The target was a DUF7768 domain-containing protein.

Target sequence: MKLVYTAISKKLFYFKMHISKFVLEKDCIPLNPYMLWEYFMLDTIERDKIREANNTLVEKADELWVFGEVSDGVLAEIKLAKERQKPIKYFAVVDSKEIKEISKDEIEFEKELENTSKDEL

Starting minibinder sequence: SLEFHAQRLIPFINNPGNADDFEQAIQEAKAQLAVDKRMYAAMEPGSEAAEDKKIFIEQAEFIIRDAEKELAELRQ

Modelled complex:
């Protein structure tokens, strides 16, 4: 089974288990940082350490799958995956139910990245 | 790990099962949302904690909206 890092918008945090289920149903192993780093660890471990761990997971994964809007953190993971020549797929959650693959042209950036070109995806 | 009441609605939206259990789960999520909104109102405006709480409130709002839509369709 392929190992898939799930790059997930914070606006989809409540969908973390639904996203992991979706990846597994596609015969892939989800590496989901929101499932791996429970909330207690995120509050008690330095942010730079968590970022370093996530970057290592991206490097070890076979593919990067992006869910929802792209933040600066997710964009950094996309850039790393591109640098490592890993396949990248993009998804949206529709009506709190369907997870649908979308094109990179359909991706929305979070407000902090409003001036970012989709060529960076 | 289902400590967030709105998150618990997602399995029901995908496979409703019993309509009364689904309705109960919706009411629990609404009760939690009301608590979260009161907590948000007491936070320092513009703080990182307040912005995070707002993001989770908005997620809960659209999940509850979608859950109510699904329950209404189930009961038709």
């Amino acid at each position: 089974m392929k190992l898939v890092y799930t790059a997930i918008s914070k606006k989809l945090f409540y969908f973390k288990m639904h996203i992991s289920k979706f990846v597994l149903e596609k015969d892939c192993i989800p590496l989901n940082p929101y499932m791996l780093w429970e909330y207690f660890m995120l509050d008690t471990i330095e942010r730079d350490k968590i970022r370093e761990a996530n970057n290592t997971l991206v490097e070890k994964a076979d593919e990067l799958w992006v869910f929802g809007e792209v933040s600066d953190g997710v964009l950094a993971e996309i850039k790393l995956a591109k640098e490592r020549q890993k396949p990248i797929k993009y998804f949206a959650v529709v009506d709190s139910k369907e997870i649908k693959e979308i094109s990179k042209d359909e991706i929305e950036f979070e407000k902090e990245l409003e001036n970012t070109s989709k060529d960076e995806l | 790990s289902l400590e967030f009441h709105a998150q618990r609605l997602i399995p029901f939206i995908n496979n409703p099962g019993n309509a009364d259990d689904f309705e109960q789960a919706i009411q629990e999520a609404k009760a939690q949302l009301a608590v979260d909104k009161r907590m948000y109102a007491a936070m320092e405006p513009g703080s990182e904690a307040a912005e995070d709480k707002k993001i989770f409130i908005e997620q809960a709002e659209f999940i509850i909206r979608d859950a109510e839509k699904e329950l209404a369709e189930l009961r038709q």

All structures, and the binding outcomes judged from their interfaces, were computed rather than measured.

## Trial 1: I55Y

Binder Ile55, in helix 3, rested against target Lys10 and Lys11. Once I55Y was made, the binder was predicted to grip more loosely than the template (the best design so far, initially the starting sequence). Tyr55 reached both lysines, but among other shifts, binder Gln59 lost its hydrogen bond to the target Lys11 backbone. The bulkier ring may have disturbed the neighbouring fit.

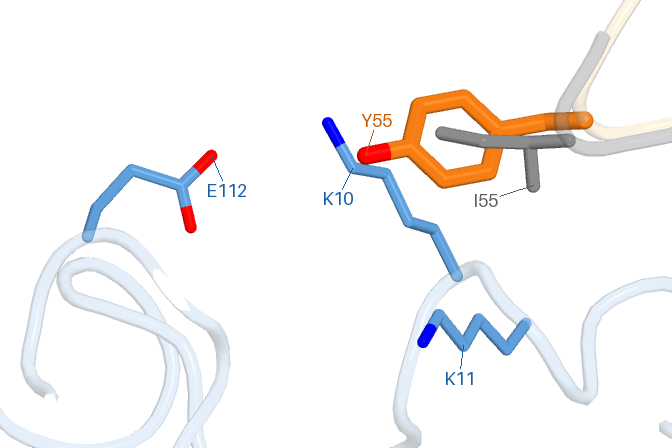
I55Y near target Lys10 and Lys11, with the old side chain gray, the new one orange and target residues blue. Dashes in these pictures mark polar contacts in a single prediction; the text goes by what most predictions agree on, which may be fewer bonds.

## Trial 2: A6T

Binder Ala6, in helix 1, touched target Tyr14. With A6T introduced, the modelled binder became neither tighter nor weaker. Thr6 still met Tyr14, suggesting room for a slightly larger side chain but no benefit from it.

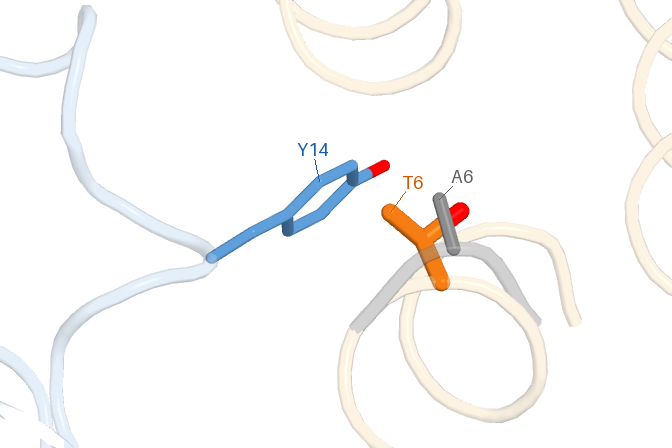
A6T beside target Tyr14.

## Trial 3: I10T/N14D/I63E

Binder Ile10 and Ile63 both contacted target Tyr14 and Phe15, with Ile10 also reaching His18, while binder Asn14 touched target Lys97. The I10T/N14D/I63E variant's affinity was estimated to be far lower than the template's. No reliable binding arrangement emerged. Losing hydrophobic cover over the aromatic rings was a likely cause, although the swaps were not separated.

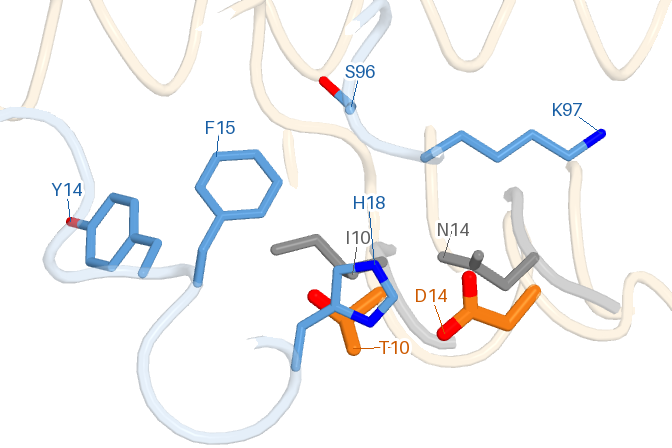
I10T and N14D superimposed on the template's pose, near target Tyr14, Phe15, His18 and Lys97.

## Trial 4: S1T/I10L/E70K

Binder Ser1 had no lasting target contact, Ile10 met target Tyr14, Phe15 and His18, and binder Glu70 formed a salt bridge with target Lys97. After S1T/I10L/E70K, the predicted grip was far looser than the template's. Leu10 touched target Phe15 and Ser96, Lys70 lost the bridge, and binder Ile13 left target Ser96 and Lys97. Altered branching at position 10, the charge reversal or both may have been responsible.

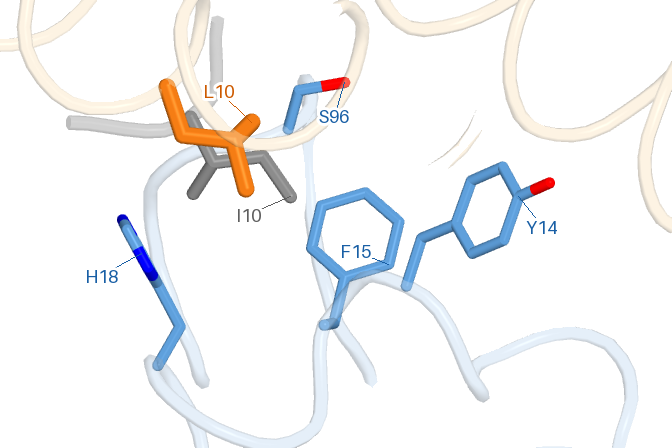
I10L among target Tyr14, Phe15, His18 and Ser96.

## Trial 5: D66K

Binder Asp66, in helix 3, hydrogen-bonded to the side chain and backbone of target Ser96, despite lying against the like-charged Asp95. Once D66K was introduced, the design became a far weaker binder in the prediction. It could no longer be placed on the target with confidence. The short aspartate's hydrogen bonds probably mattered more than any attraction a long lysine could offer Asp95.

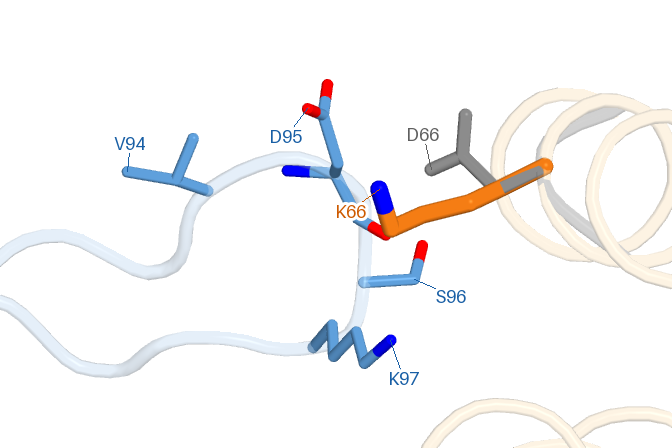
D66K overlaid on the template's pose, beside target Asp95, Ser96 and Lys97.

## Trial 6: F4M/F62M/I63K

Binder Phe4 contacted target Phe13 and Tyr14, binder Phe62 met target Phe15, and binder Ile63 covered target Tyr14 and Phe15. Estimated affinity for F4M/F62M/I63K fell far below the template's, and no dependable pose was found. As in trial 3, a charge at position 63 may have suited the aromatic patch poorly, though the methionines could also have contributed.

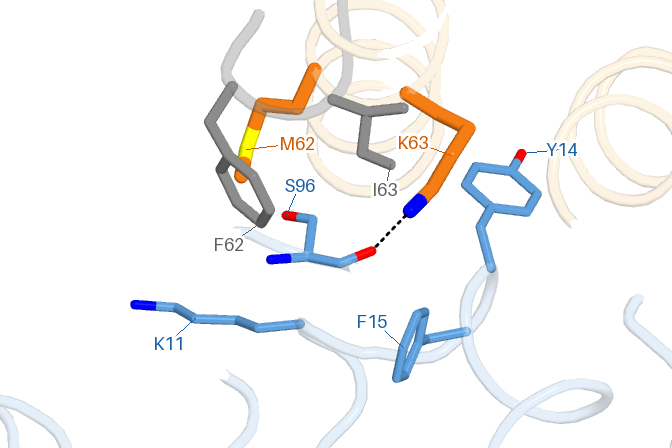
I63K and F62M near target Tyr14 and Phe15.

## Trial 7: I13Q

Binder Ile13, in helix 1, leaned on target Ser96 and Lys97. With I13Q made, the binder was expected to hold the target more loosely than the template did. Gln13 kept only Lys97, and binder Ile10, Asn14 and Phe62 each lost contact with a target residue. A branched hydrophobic side chain apparently braced this target loop better than a flexible amide.

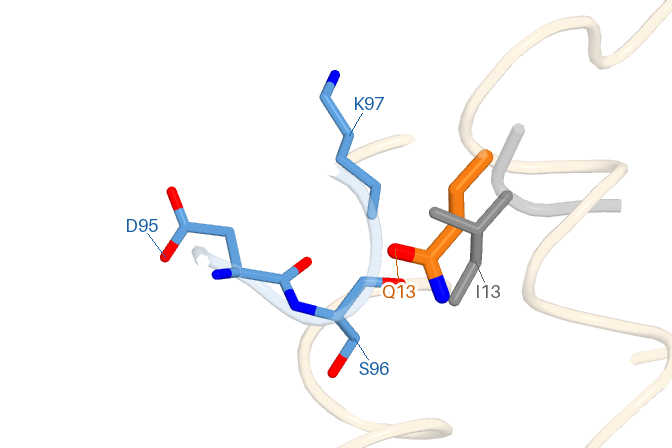
I13Q beside target Asp95, Ser96 and Lys97.

## Trial 8: S1G/D21E/F62K

Binder Phe62, in helix 3, lay against target Phe15, whereas binder Ser1 and Asp21 had no persistent target partners. With S1G/D21E/F62K, the design became a tighter predicted binder and replaced the starting sequence as the template. Only Lys62 reached the target, grazing Asp95 and Ser96. Its charge may have eased repulsion between binder Asp66 and target Asp95, but no variant isolated this swap.

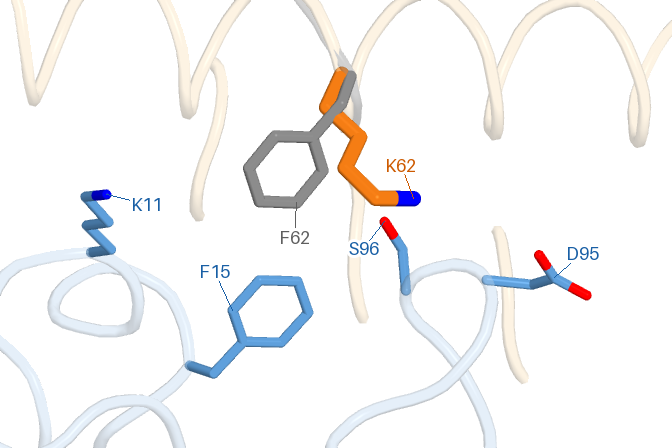
F62K with target Phe15, Asp95 and Ser96.

## Trial 9: Q24A

Binder Gln24, in helix 2, lay outside the interface. The Q24A variant's affinity was estimated to be close to the template's. Ala24 did not engage the target either, which probably explained the indifference.

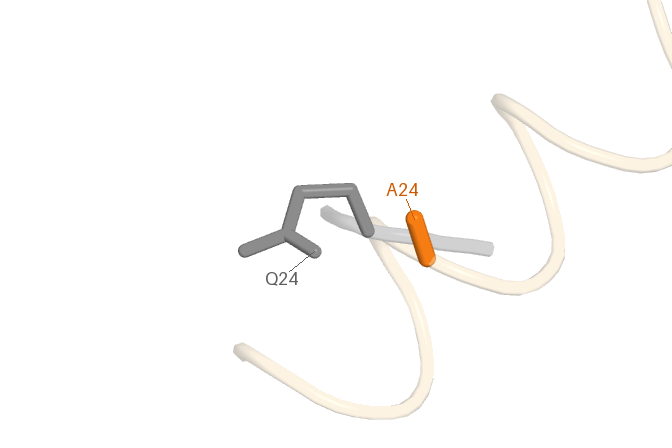
Q24A, with no target residue near enough to draw.

## Trial 10: E70W

In the current template, binder Glu70 in helix 3 only brushed target Lys97. Once E70W was made, the binder was predicted to grip more tightly, and the swap joined the template. Trp70 packed against target Asp95 and Lys97 and hydrogen-bonded to the Asp95 backbone. The indole's broad face and hydrogen-bond donor plausibly improved on a marginal contact.

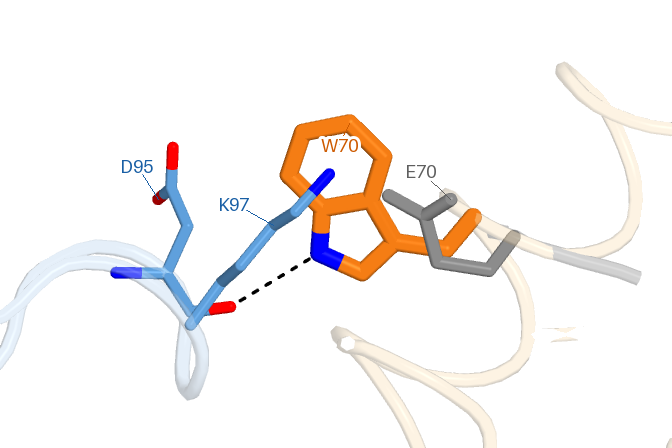
E70W beside target Asp95 and Lys97.

## Trial 11: S47T

Binder Ser47 occupied a loop without sustained target contact. Introducing S47T left the modelled binder neither tighter nor weaker. Thr47 also stayed clear, so its extra methyl group presumably had nothing to bind.

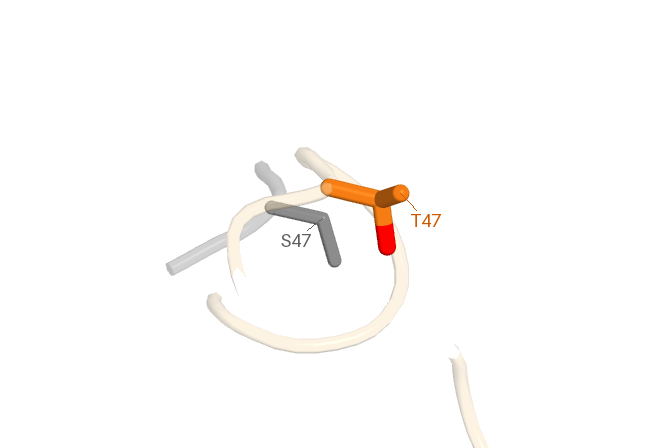
S47T, with no target residue within drawing range.

## Trial 12: G1S/K69A/W70R

Binder Gly1 was off the interface, Lys69 formed a salt bridge with target Asp95, and binder Trp70 engaged target Asp95 and Lys97. The computed affinity of G1S/K69A/W70R was near that of the template, which was retained. The bridge and the tryptophan contacts disappeared, and Arg70 lay near the like-charged Lys97. New contacts, from binder Glu3 to target Lys16 and binder Asn14 to Lys97, may have compensated. Tryptophan thus seemed dispensable, and positive charge at position 70 was unlikely to explain trial 4 alone.

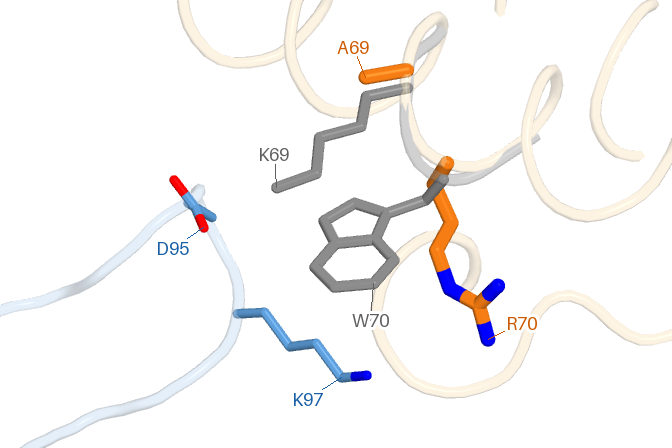
W70R and K69A near target Asp95 and Lys97.

## Trial 13: P11S

Binder Pro11 sat within helix 1 and had no regular target partner. After P11S, the predicted grip was tighter than the template's, and the swap was carried forward. Ser11 likewise stayed off the target, while binder Gln7 left target Tyr14 and binder Glu3 gained a salt bridge to target Lys16. That bridge had also appeared in unimproved variants, so contacts alone did not explain the gain. Removing proline, which interrupts backbone hydrogen bonding, may have steadied the helix.

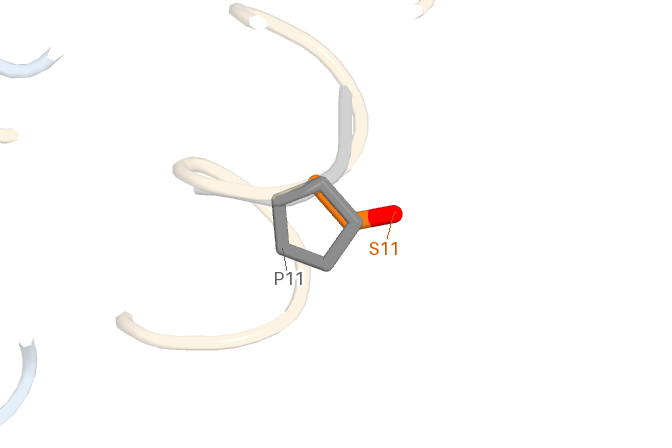
P11S, with no target residue close enough to show.

## Trial 14: F56M

Binder Phe56, in helix 3, nestled against target Lys10, Phe13 and Tyr14. Once F56M was introduced, predicted binding became neither stronger nor weaker. Met56 kept the same partners, suggesting that hydrophobic bulk mattered here more than aromaticity.

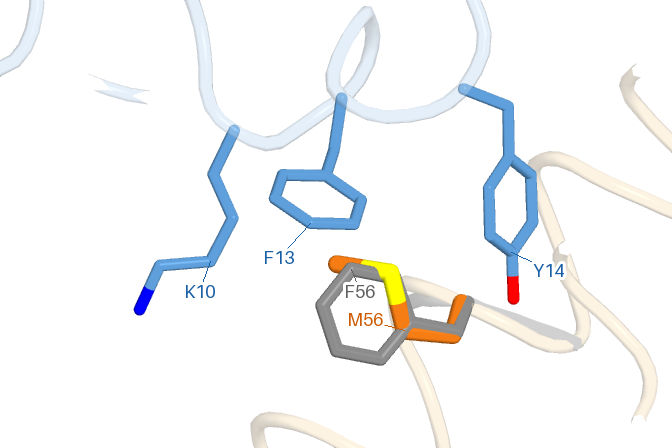
F56M among target Lys10, Phe13 and Tyr14.

## Trial 15: I55Q/D66H/W70E

Binder Ile55 touched target Lys10 and Lys11, while binder Asp66 and Trp70 held the target loop from Asp95 to Lys97. The I55Q/D66H/W70E variant's affinity was estimated to be lower than the template's. Gln55 retained both lysines, His66 hydrogen-bonded to target Asp95 and Ser96, and Glu70 formed a salt bridge with Lys97. Undoing the swap from trial 10 may have caused the decline, but the other swaps could not be excluded.

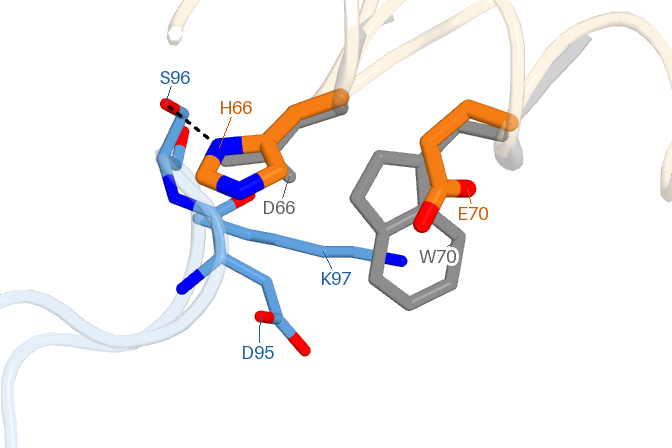
D66H and W70E alongside target Asp95, Ser96 and Lys97.

## Trial 16: Q7E

Binder Gln7, in helix 1, contacted target Met17. With Q7E made, the binder was expected to grip about as tightly as the template. Glu7 kept Met17, touched target Tyr14 and formed a salt bridge with target Lys16. The bridge perhaps added little because binder Glu3 already paired with that lysine.

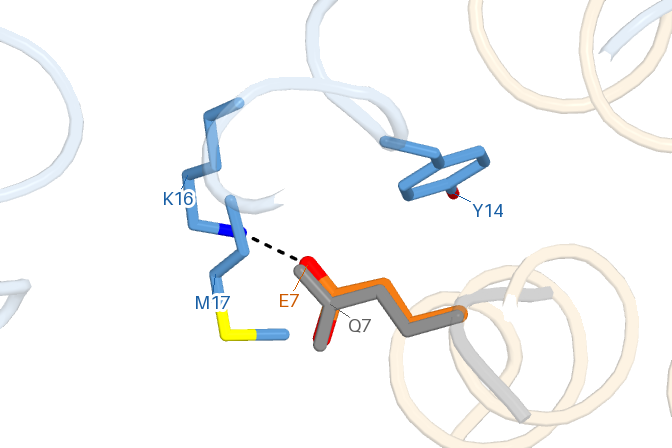
Q7E near target Tyr14, Lys16 and Met17.

## Final design and target preferences

The best design carried S1G/P11S/D21E/F62K/E70W and was predicted to bind far more tightly than the starting sequence, with a confidently modelled interface.

Final sequence: GLEFHAQRLISFINNPGNADEFEQAIQEAKAQLAVDKRMYAAMEPGSEAAEDKKIFIEQAEKIIRDAEKWLAELRQ

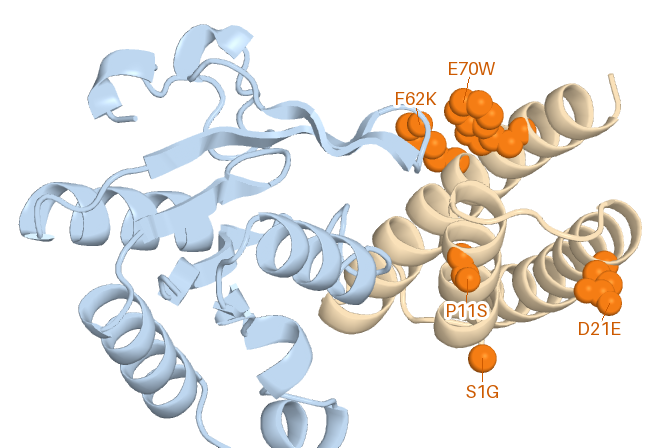
The final complex, with the target pale blue, the binder pale orange and side chains differing from the start as orange spheres.

The predictions favored hydrophobic cover for target Phe13, Tyr14 and Phe15, supplied by binder Ile10, Ile63 and either phenylalanine or methionine at position 56, with alanine or threonine at position 6. Binder Gln59, never varied, hydrogen-bonded to the backbone of this target loop, and isoleucine was preferred to tyrosine at nearby position 55. Binder Glu3, Glu48 and Asp52, also unvaried, paired with target Lys16, Arg47 and Lys10, respectively.

At the target's Asp95 to Lys97 loop, the predictions favored a hydrophobic Ile13 on the binder, hydrogen bonding from Asp66, and tryptophan over glutamate at position 70, with possible help from Lys62. Serine was preferred to proline at position 11 in helix 1. The changes to avoid were lysine at position 66, glutamine at position 13 and, on the evidence of combined swaps only, replacing Ile10 or putting a charge at position 63.